The starting design was a 94-residue minibinder directed at a bacterial glycosidase.

Target sequence: MPGQLYRSRDGLGNFETGLRLTTESIRHHALLQHDGQWYVLWTRVGDTPERILLSTLNTATDWRQWRFGETCEIHRAQKPWEGADMAPSASQYGACMQRVNQLRDPAIFVEDGTIYLLYAIAGEQGIAIGELTKI

Starting design: HFRVSPRRIPRSVVKRMIRRQAEKNGLDADRLFEAVEDNPSDLLKLIKLLQAAVEARGADPDSDAFFLFDEDEYERNNGRPPDPRPLLFLPRKR

Backbone model:
Amino acid sequence: MPGQLYRSRDGLGNFETGLRLTTESIRHHALLQHDGQWYVLWTRVGDTPERILLSTLNTATDWRQWRFGETCEIHRAQKPWEGADMAPSASQYGACMQRVNQLRDPAIFVEDGTIYLLYAIAGEQGIAIGELTKI
Amino acid sequence: HFRVSPRRIPRSVVKRMIRRQAEKNGLDADRLFEAVEDNPSDLLKLIKLLQAAVEARGADPDSDAFFLFDEDEYERNNGRPPDPRPLLFLPRKR
Repeated sequence: MPGQLYRSRDGLGNFETGLRLTTESIRHHALLQHDGQWYVLWTRVGDTPERILLSTLNTATDWRQWRFGETCEIHRAQKPWEGADMAPSASQYGACMQRVNQLRDPAIFVEDGTIYLLYAIAGEQGIAIGELTKI
Repeated sequence: HFRVSPRRIPRSVVKRMIRRQAEKNGLDADRLFEAVEDNPSDLLKLIKLLQAAVEARGADPDSDAFFLFDEDEYERNNGRPPDPRPLLFLPRKR
């Protein structure tokens, strides 16, 4: 079940279980820490279209109480190579072998102080990358 | 809140990004690539695992490291939550 939070002090063991961050149907997720705040990038199965969402975590509380706060859309397919040349449709569980107007699999890659967001385009046909910046 | 202006990127470039960061952090990139297939979804999964491994190796001993797992995927394979430790402690390439 996606969205289960764990903590480890050393990353090696002693994983302590927090809350499942949401009851919604996450396909994939990635953690982001920025300026003292934690966020989750994710996509929701069933969306029209499935697209990159961002949710805050209520980090003013103990981590054992963390769950999704506000959710907003970061990006949906805009270019034909992202699948935007097709009408949006509700996404389904499971792998997608066809081009569709959907984005999936967000991932965070940090290098030399730059935060990159990568994700799958047109369903699972390719990869996009961009610098993620807070406005 | 957040904004991105994306471009398409070939999988070969993504693999070079993964290798570069793994090597900077003393991780064995060949071992990482053995764990997945060469497709967009698997490479993005590798990036998520690599980012977690980098954070754990650079963590202050007094700081917490946080992880998100898909327990259903792990349970299908092992009956337990996913354990990133095998990827975090792969032997360094000689």

The binder's N-terminal segment ran along target residues 127 to 135, pairing backbone to backbone. Its first and third helices covered a largely hydrophobic surface around target Ala107, Phe109, Leu118 and Ile127, and its first strand paired with target residues 4 to 8. All structures and binding effects described here were computed, and none was measured experimentally. Each variant was built on, and compared with, the best design so far.

## Variant 1

Binder Ser41, hydrogen-bonded to target Asp105, was changed to Met, and Phe67, packed against target Gly11 and Phe15, to Met. In this binder, the substitutions did not alter predicted binding and were not kept. Met41 touched target Glu124, while Met67 retained the strand pairing and lay against target Tyr6, so new packing may have offset the losses.

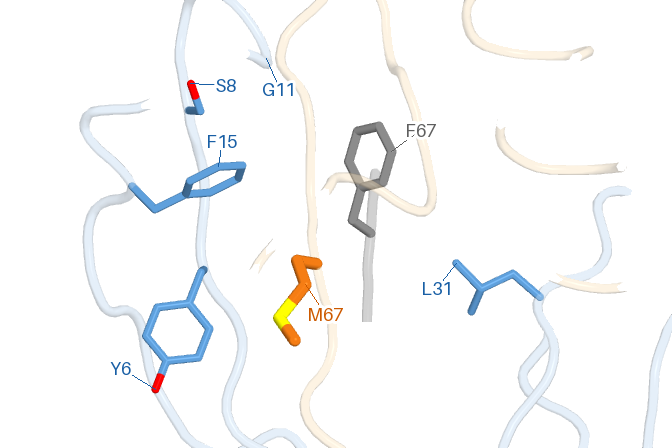
Phe67 to Met near target Tyr6, Gly11 and Phe15, with the old side chain gray, the new one orange and target residues blue. Throughout, dashed lines are the polar contacts of just the one model drawn; the discussion ignores those that don't recur across predictions.

## Variant 2

The substitutions were Pro6 to Lys and Leu44 to Asn. Pro6 had touched target His75 and Tyr119, and Leu44 target Asp105, Ala107, Leu118, Tyr119, Ala120 and Ile127. With these changes, the binder was predicted to grip far worse. Lys6 lost Tyr119 but hydrogen-bonded to target Gln78, and Asn44 reached only Asp105 and Ala107. A polar amide probably suited this hydrophobic pocket poorly, although Lys6 may have contributed.

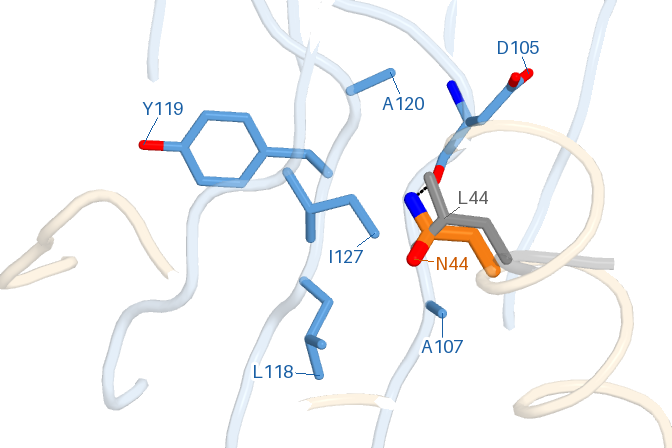
Leu44 to Asn among target Asp105, Ala107, Leu118 and Ile127.

## Variant 3

Binder Arg8, resting on target Trp81 and Ile121, became Asn, and Leu43, on target Ile127, became Ile. The computed consequence was preserved binding, and neither was kept. Asn8 still touched Trp81 and Ile43 still touched Ile127, suggesting that arginine's reach to Ile121 was dispensable.

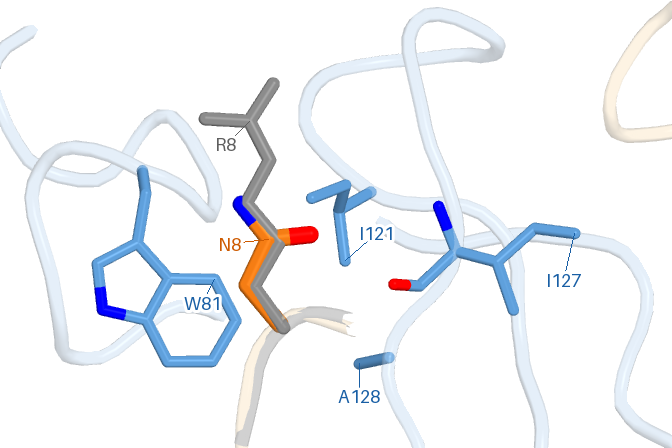
Arg8 to Asn near target Trp81 and Ile121.

## Variant 4

Phe67 to Tyr, beside target Gly11 and Phe15, was combined with Pro81 to Ile, at a loop position without steady target contact. Predicted binding was enhanced, and both were carried forward. Tyr67 and Ile81 packed against target Tyr6, and binder Asp70 gained contacts with target Ile26, Arg27 and His29. Met67 had also reached Tyr6 without benefit, so the added hydrophobic contact from Ile81 was a plausible cause, though it was never tested alone.

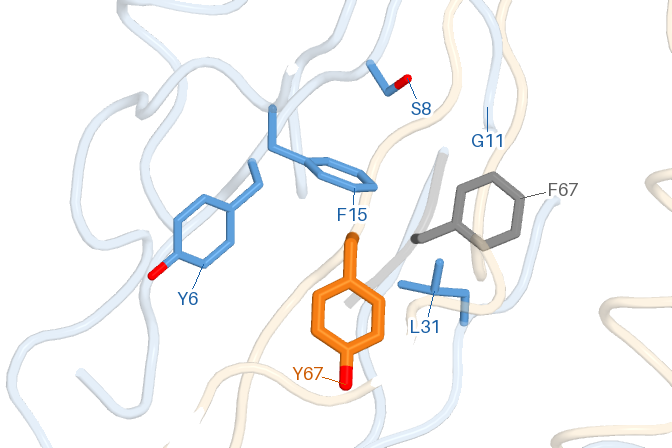
Phe67 to Tyr near target Tyr6, Gly11 and Phe15.

## Variant 5

Binder Leu44, in the pocket around target Leu118, was changed to Phe. Asp70, which lay along target residues 26 to 29 and hydrogen-bonded to His29, was changed to Ser. The pair left a far weaker predicted binder. Phe44 touched the same residues as leucine, but binder Pro40 lost target Glu124, Gly126 and Ile127, and Ser70 only grazed the target. The ring may have displaced the helix, the lost hydrogen bonds may have mattered, or both.

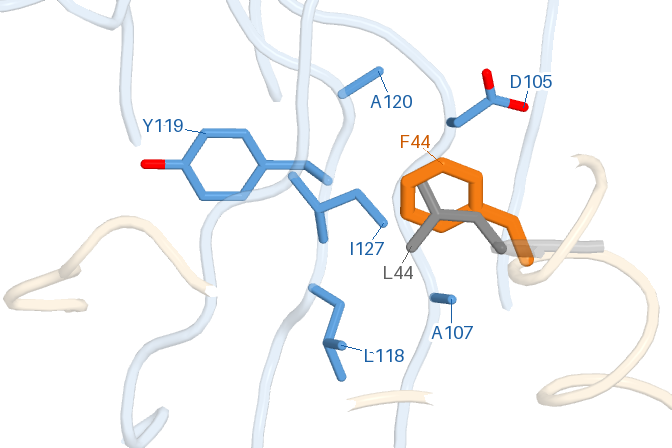
Leu44 to Phe among target Ala107, Leu118, Tyr119 and Ile127.

## Variant 6

Ser5 to His altered a residue that skimmed target residues 129 to 131. Glu71 to Phe altered one touching target Pro2, Ser25, Ile26, Arg27 and Tyr93. The variant was predicted to be comparable to the best design so far, which stood. His5 remained peripheral. Phe71 lost Arg27 but kept the backbone hydrogen bond to Ile26, suggesting that the negative charge was unnecessary.

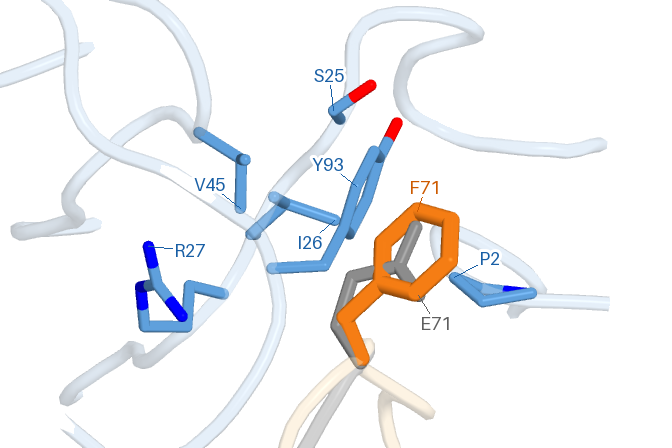
Glu71 to Phe near target Pro2, Ile26, Arg27 and Tyr93.

## Variant 7

Binder Phe69, packed on target Tyr6, became Tyr, and Leu88, on target Leu31 and Trp38, became His. These substitutions did not alter modelled binding and were set aside. Tyr69 kept the strand pairing and added target Met1 and Pro2, perhaps compensating for the packing that the more polar His88 gave up.

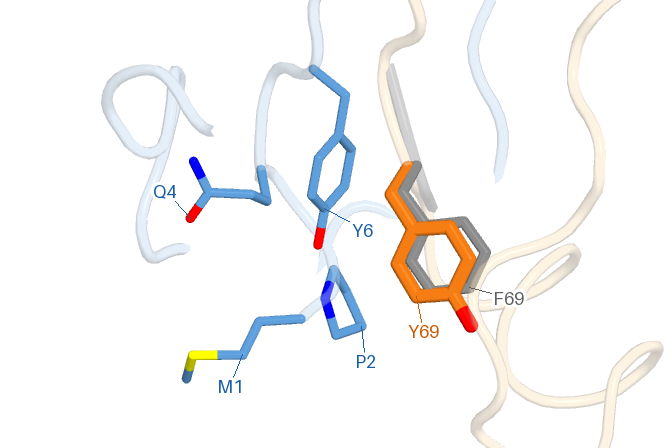
Phe69 to Tyr near target Met1, Pro2, Gln4 and Tyr6.

## Variant 8

His1 to Trp changed a residue backbone-bonded to target Ile135, and Lys24 to Asn one that formed a salt bridge with target Glu111. With both, the binder was expected to grip about the same, and neither was kept. Trp1 retained the backbone bond and touched target Cys72, while Asn24 had no steady contact. The salt bridge therefore appeared to contribute little.

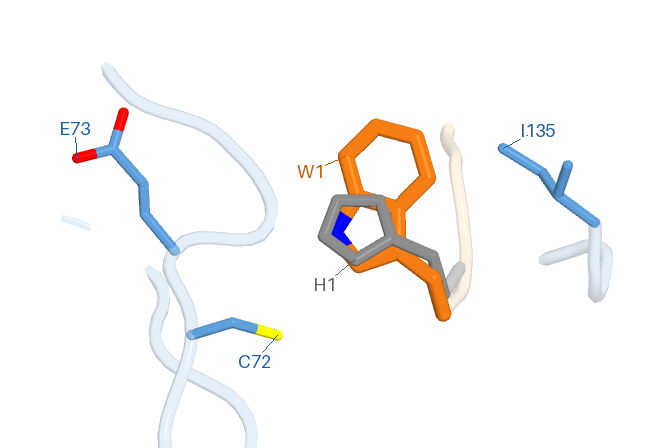
His1 to Trp near target Cys72, Glu73 and Ile135.

## Variant 9

Binder Ile9, lying on target Ile127, Ala128 and Ile129, was changed to Ala, and Pro84, on target Phe15, to Leu. The predicted consequence was weakened binding. Ala9 kept the same neighbours and its backbone hydrogen bond, while Leu84 lost Phe15. Less buried hydrophobic surface at either position could account for the decline.

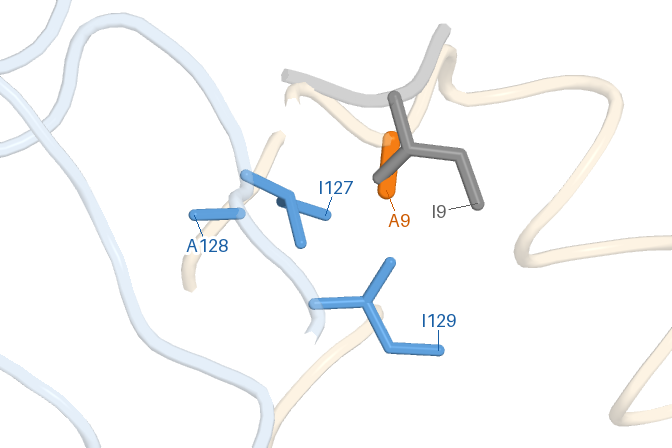
Ile9 to Ala beside target Ile127, Ala128 and Ile129.

## Variant 10

Ser5 to Lys and Glu75 to Trp replaced residues that only brushed the target, near its Gly130 and Tyr93 respectively. Computed binding was unaffected, and the best design so far stood. Lys5 stayed marginal and Trp75 made no steady contact, so both probably faced mainly solvent.

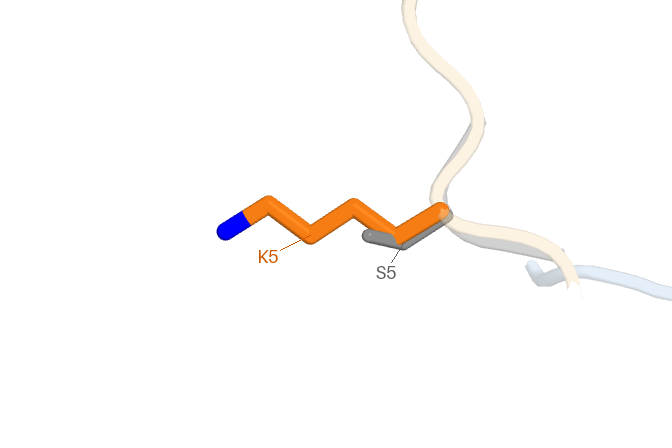
Ser5 to Lys, with no target residue close enough to be drawn.

## Variant 11

Binder Phe69, paired with target Gly3 and Gln4 and packed on Tyr6, became Met. Lys93, which grazed target Ala60, became Arg. The pair left a stronger predicted binder and was carried forward. Met69 preserved the existing contacts, while Arg93 hydrogen-bonded to the backbone of target Ala60 and Thr61. Arginine's guanidinium group suits backbone carbonyls and may explain the gain, although the substitutions were not separated.

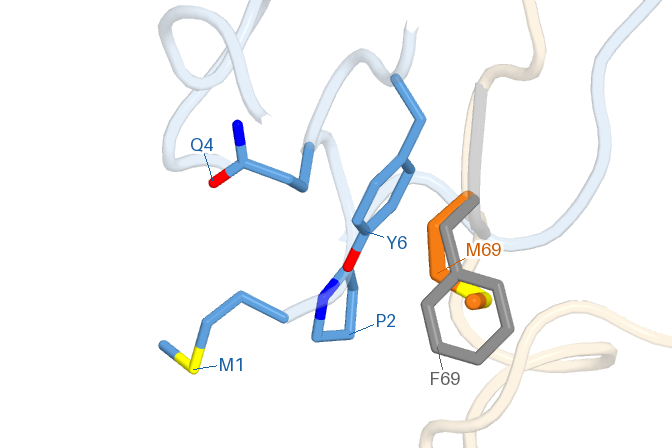
Phe69 to Met near target Met1, Pro2, Gln4 and Tyr6.

## Variant 12

The substitutions were Val4 to Ala and Leu50 to Lys. Val4 had packed on target His75 and Gly130, whereas Leu50 had scarcely reached target Phe109. The variant was predicted to be far weaker than the best design so far. Neither new residue made steady contact. The binder's N-terminus slipped, with His1 pairing with target Thr133 instead of Ile135 and Phe2 leaving target Leu32 and His34. Valine may have held this segment in register, though Lys50 could also have disturbed its own helix.

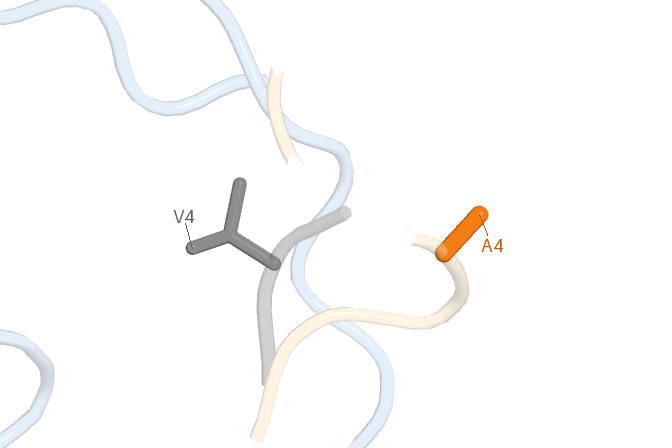
Val4 to Ala, with the old binder laid onto the new pose and no target residue close enough to be drawn.

## Variant 13

Binder Arg7, on target Ile129, was changed to Glu, and binder Asp64, salt-bridged to the target's Arg7, to Ala. In this binder, the substitutions reduced predicted binding. Glu7 kept its backbone hydrogen bond but no longer packed on Ile129, and Ala64 could not pair with the target's positive charge. Either loss may have been responsible.

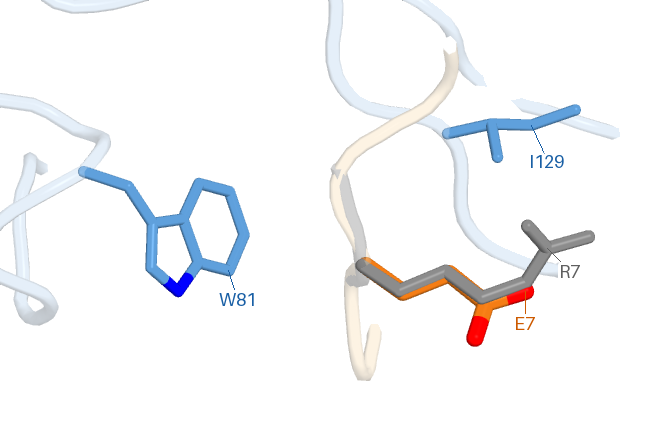
Arg7 to Glu near target Trp81 and Ile129.

## Variant 14

Leu44 to Gly, in the pocket around target Leu118, accompanied Tyr74 to Arg, at a residue touching target Met1 and Pro2. With these changes, the modelled binder gripped far worse. Arg74 retained only Pro2. Gly44 made almost no contact, and binder Pro40 and Ser41 lost their hold on target Ile127 and Asp105 respectively. Glycine probably emptied the pocket and loosened the helix.

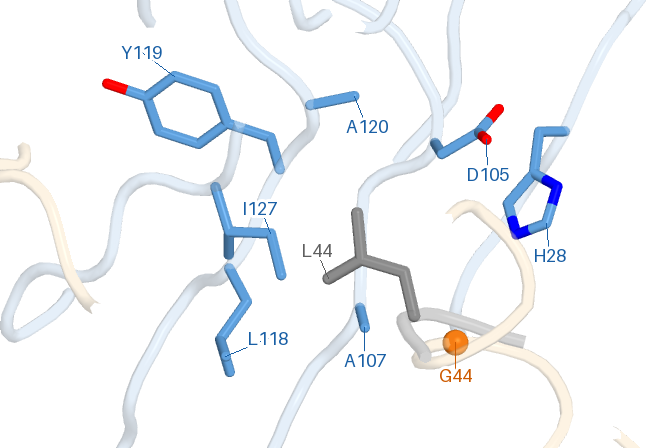
Leu44 to Gly among target Asp105, Ala107, Leu118 and Ile127.

## Variant 15

Tyr74 to Arg, beside target Met1 and Pro2, was next paired with Leu88 to Phe, at a residue touching target Leu31 and Trp38. The predicted consequence was preserved binding, and neither was kept. Arg74 again touched only Pro2, while Phe88 kept its neighbours and added target Leu5. Tolerance of Arg74 here pointed to Gly44 as the main cause of the preceding loss.

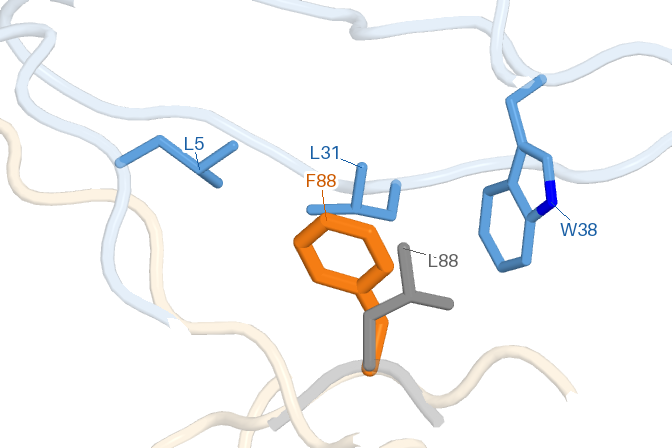
Leu88 to Phe near target Leu5, Leu31 and Trp38.

## Variant 16

Binder Ile47, packed on target Ala107, Phe109 and Leu118, became Tyr, and Glu71, between target Pro2, Ile26 and Tyr93, became Leu. Predicted binding was greatly diminished. Leu71 kept its contacts and added target Val45, whereas Tyr47 retained only Phe109, and binder Leu43 lost target Ile127. Since position 71 had accepted Phe, the likelier cause was a tyrosine too bulky for its site.

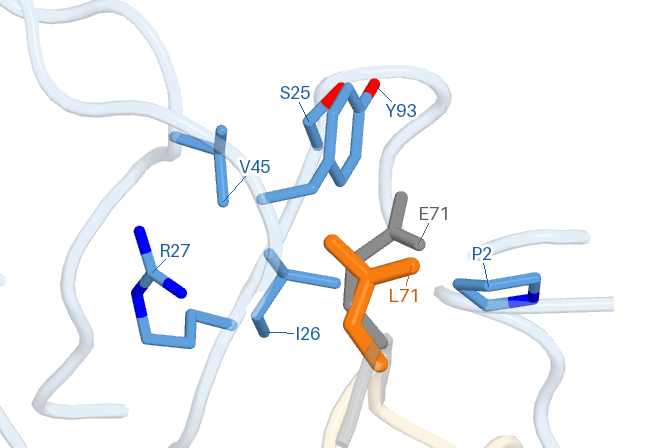
Glu71 to Leu near target Pro2, Ile26, Val45 and Tyr93.

## Variant 17

Leu68 to Ile changed a residue touching target Gly3, Leu21 and His29, and Glu71 to Trp one lying along target residues 25 to 27. The pair left an equally good predicted binder and was not kept. Ile68 exchanged Gly3 for target Leu31, and Trp71 hydrogen-bonded through its backbone to Ile26 and Arg27. Position 71 again seemed to depend little on its side chain.

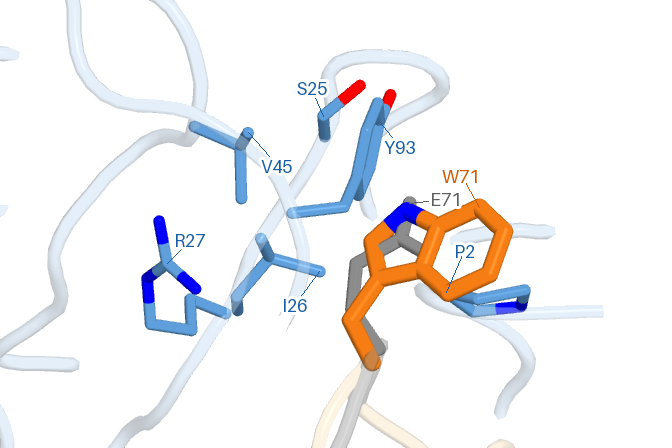
Glu71 to Trp near target Pro2, Ile26, Arg27 and Tyr93.

## Variant 18

Binder Val4, on target His75 and Gly130, was changed to Ser, and Arg8, on target Trp81 and Ile121, to Val. The variant was predicted to be much weaker than the best design so far. Val8 kept Trp81, as the tolerated Asn8 had. Ser4 lost steady contact and the N-terminus slipped as it had with Ala4, implicating the loss of valine.

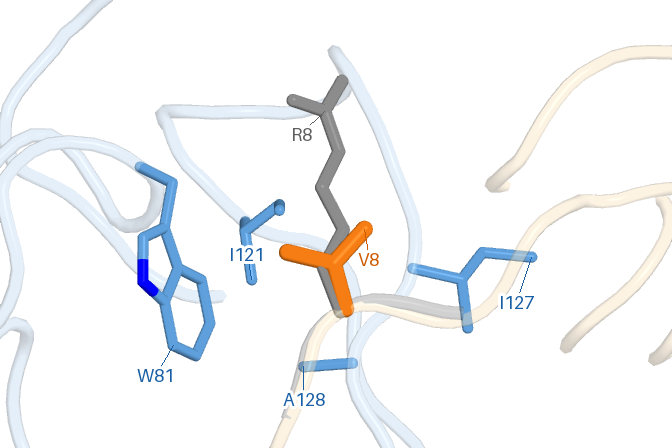
Arg8 to Val near target Trp81 and Ile121.

## The final design and the target's preferences

The best design overall was variant 11, which carried Phe67 to Tyr, Phe69 to Met, Pro81 to Ile and Lys93 to Arg. It was predicted to bind better than the starting design, with a confidently modelled interface.

Final design: HFRVSPRRIPRSVVKRMIRRQAEKNGLDADRLFEAVEDNPSDLLKLIKLLQAAVEARGADPDSDAFYLMDEDEYERNNGRIPDPRPLLFLPRRR

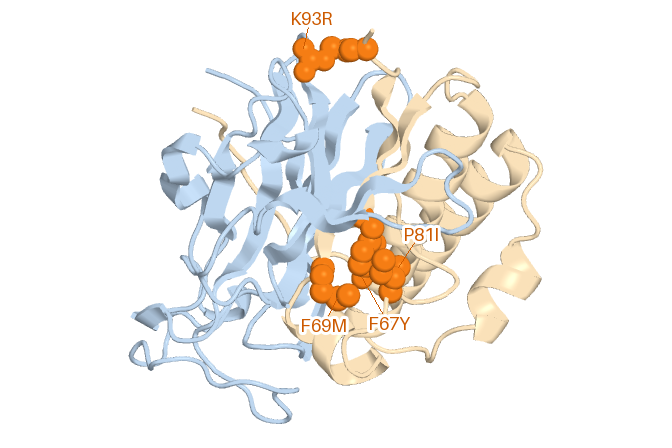
The final complex, with the target pale blue, the binder pale orange and side chains that differ from the start as orange spheres.

The predictions favored backbone pairing along both ends of the target chain, supported by closely fitting aliphatic side chains: binder Val4 against target His75 and Gly130, and Leu44 and Ile47 on the surface around target Ala107 and Leu118. They also favored retaining binder Arg7 and Ile9 against target Ile129, Pro84 by target Phe15, Asp64 opposite the target's Arg7, and Asp70 at target His29, although each was changed only alongside another residue.

Predicted gains came with Tyr67, Met69 and Ile81 packed around target Tyr6, and with Arg93 reaching the backbone of target Ala60 and Thr61. Binder positions 1, 5, 24, 71 and 75 appeared permissive. The changes to avoid, according to the predictions, were a smaller or polar residue at position 4, glycine or a polar residue at 44, and probably aromatic rings at 44 or 47.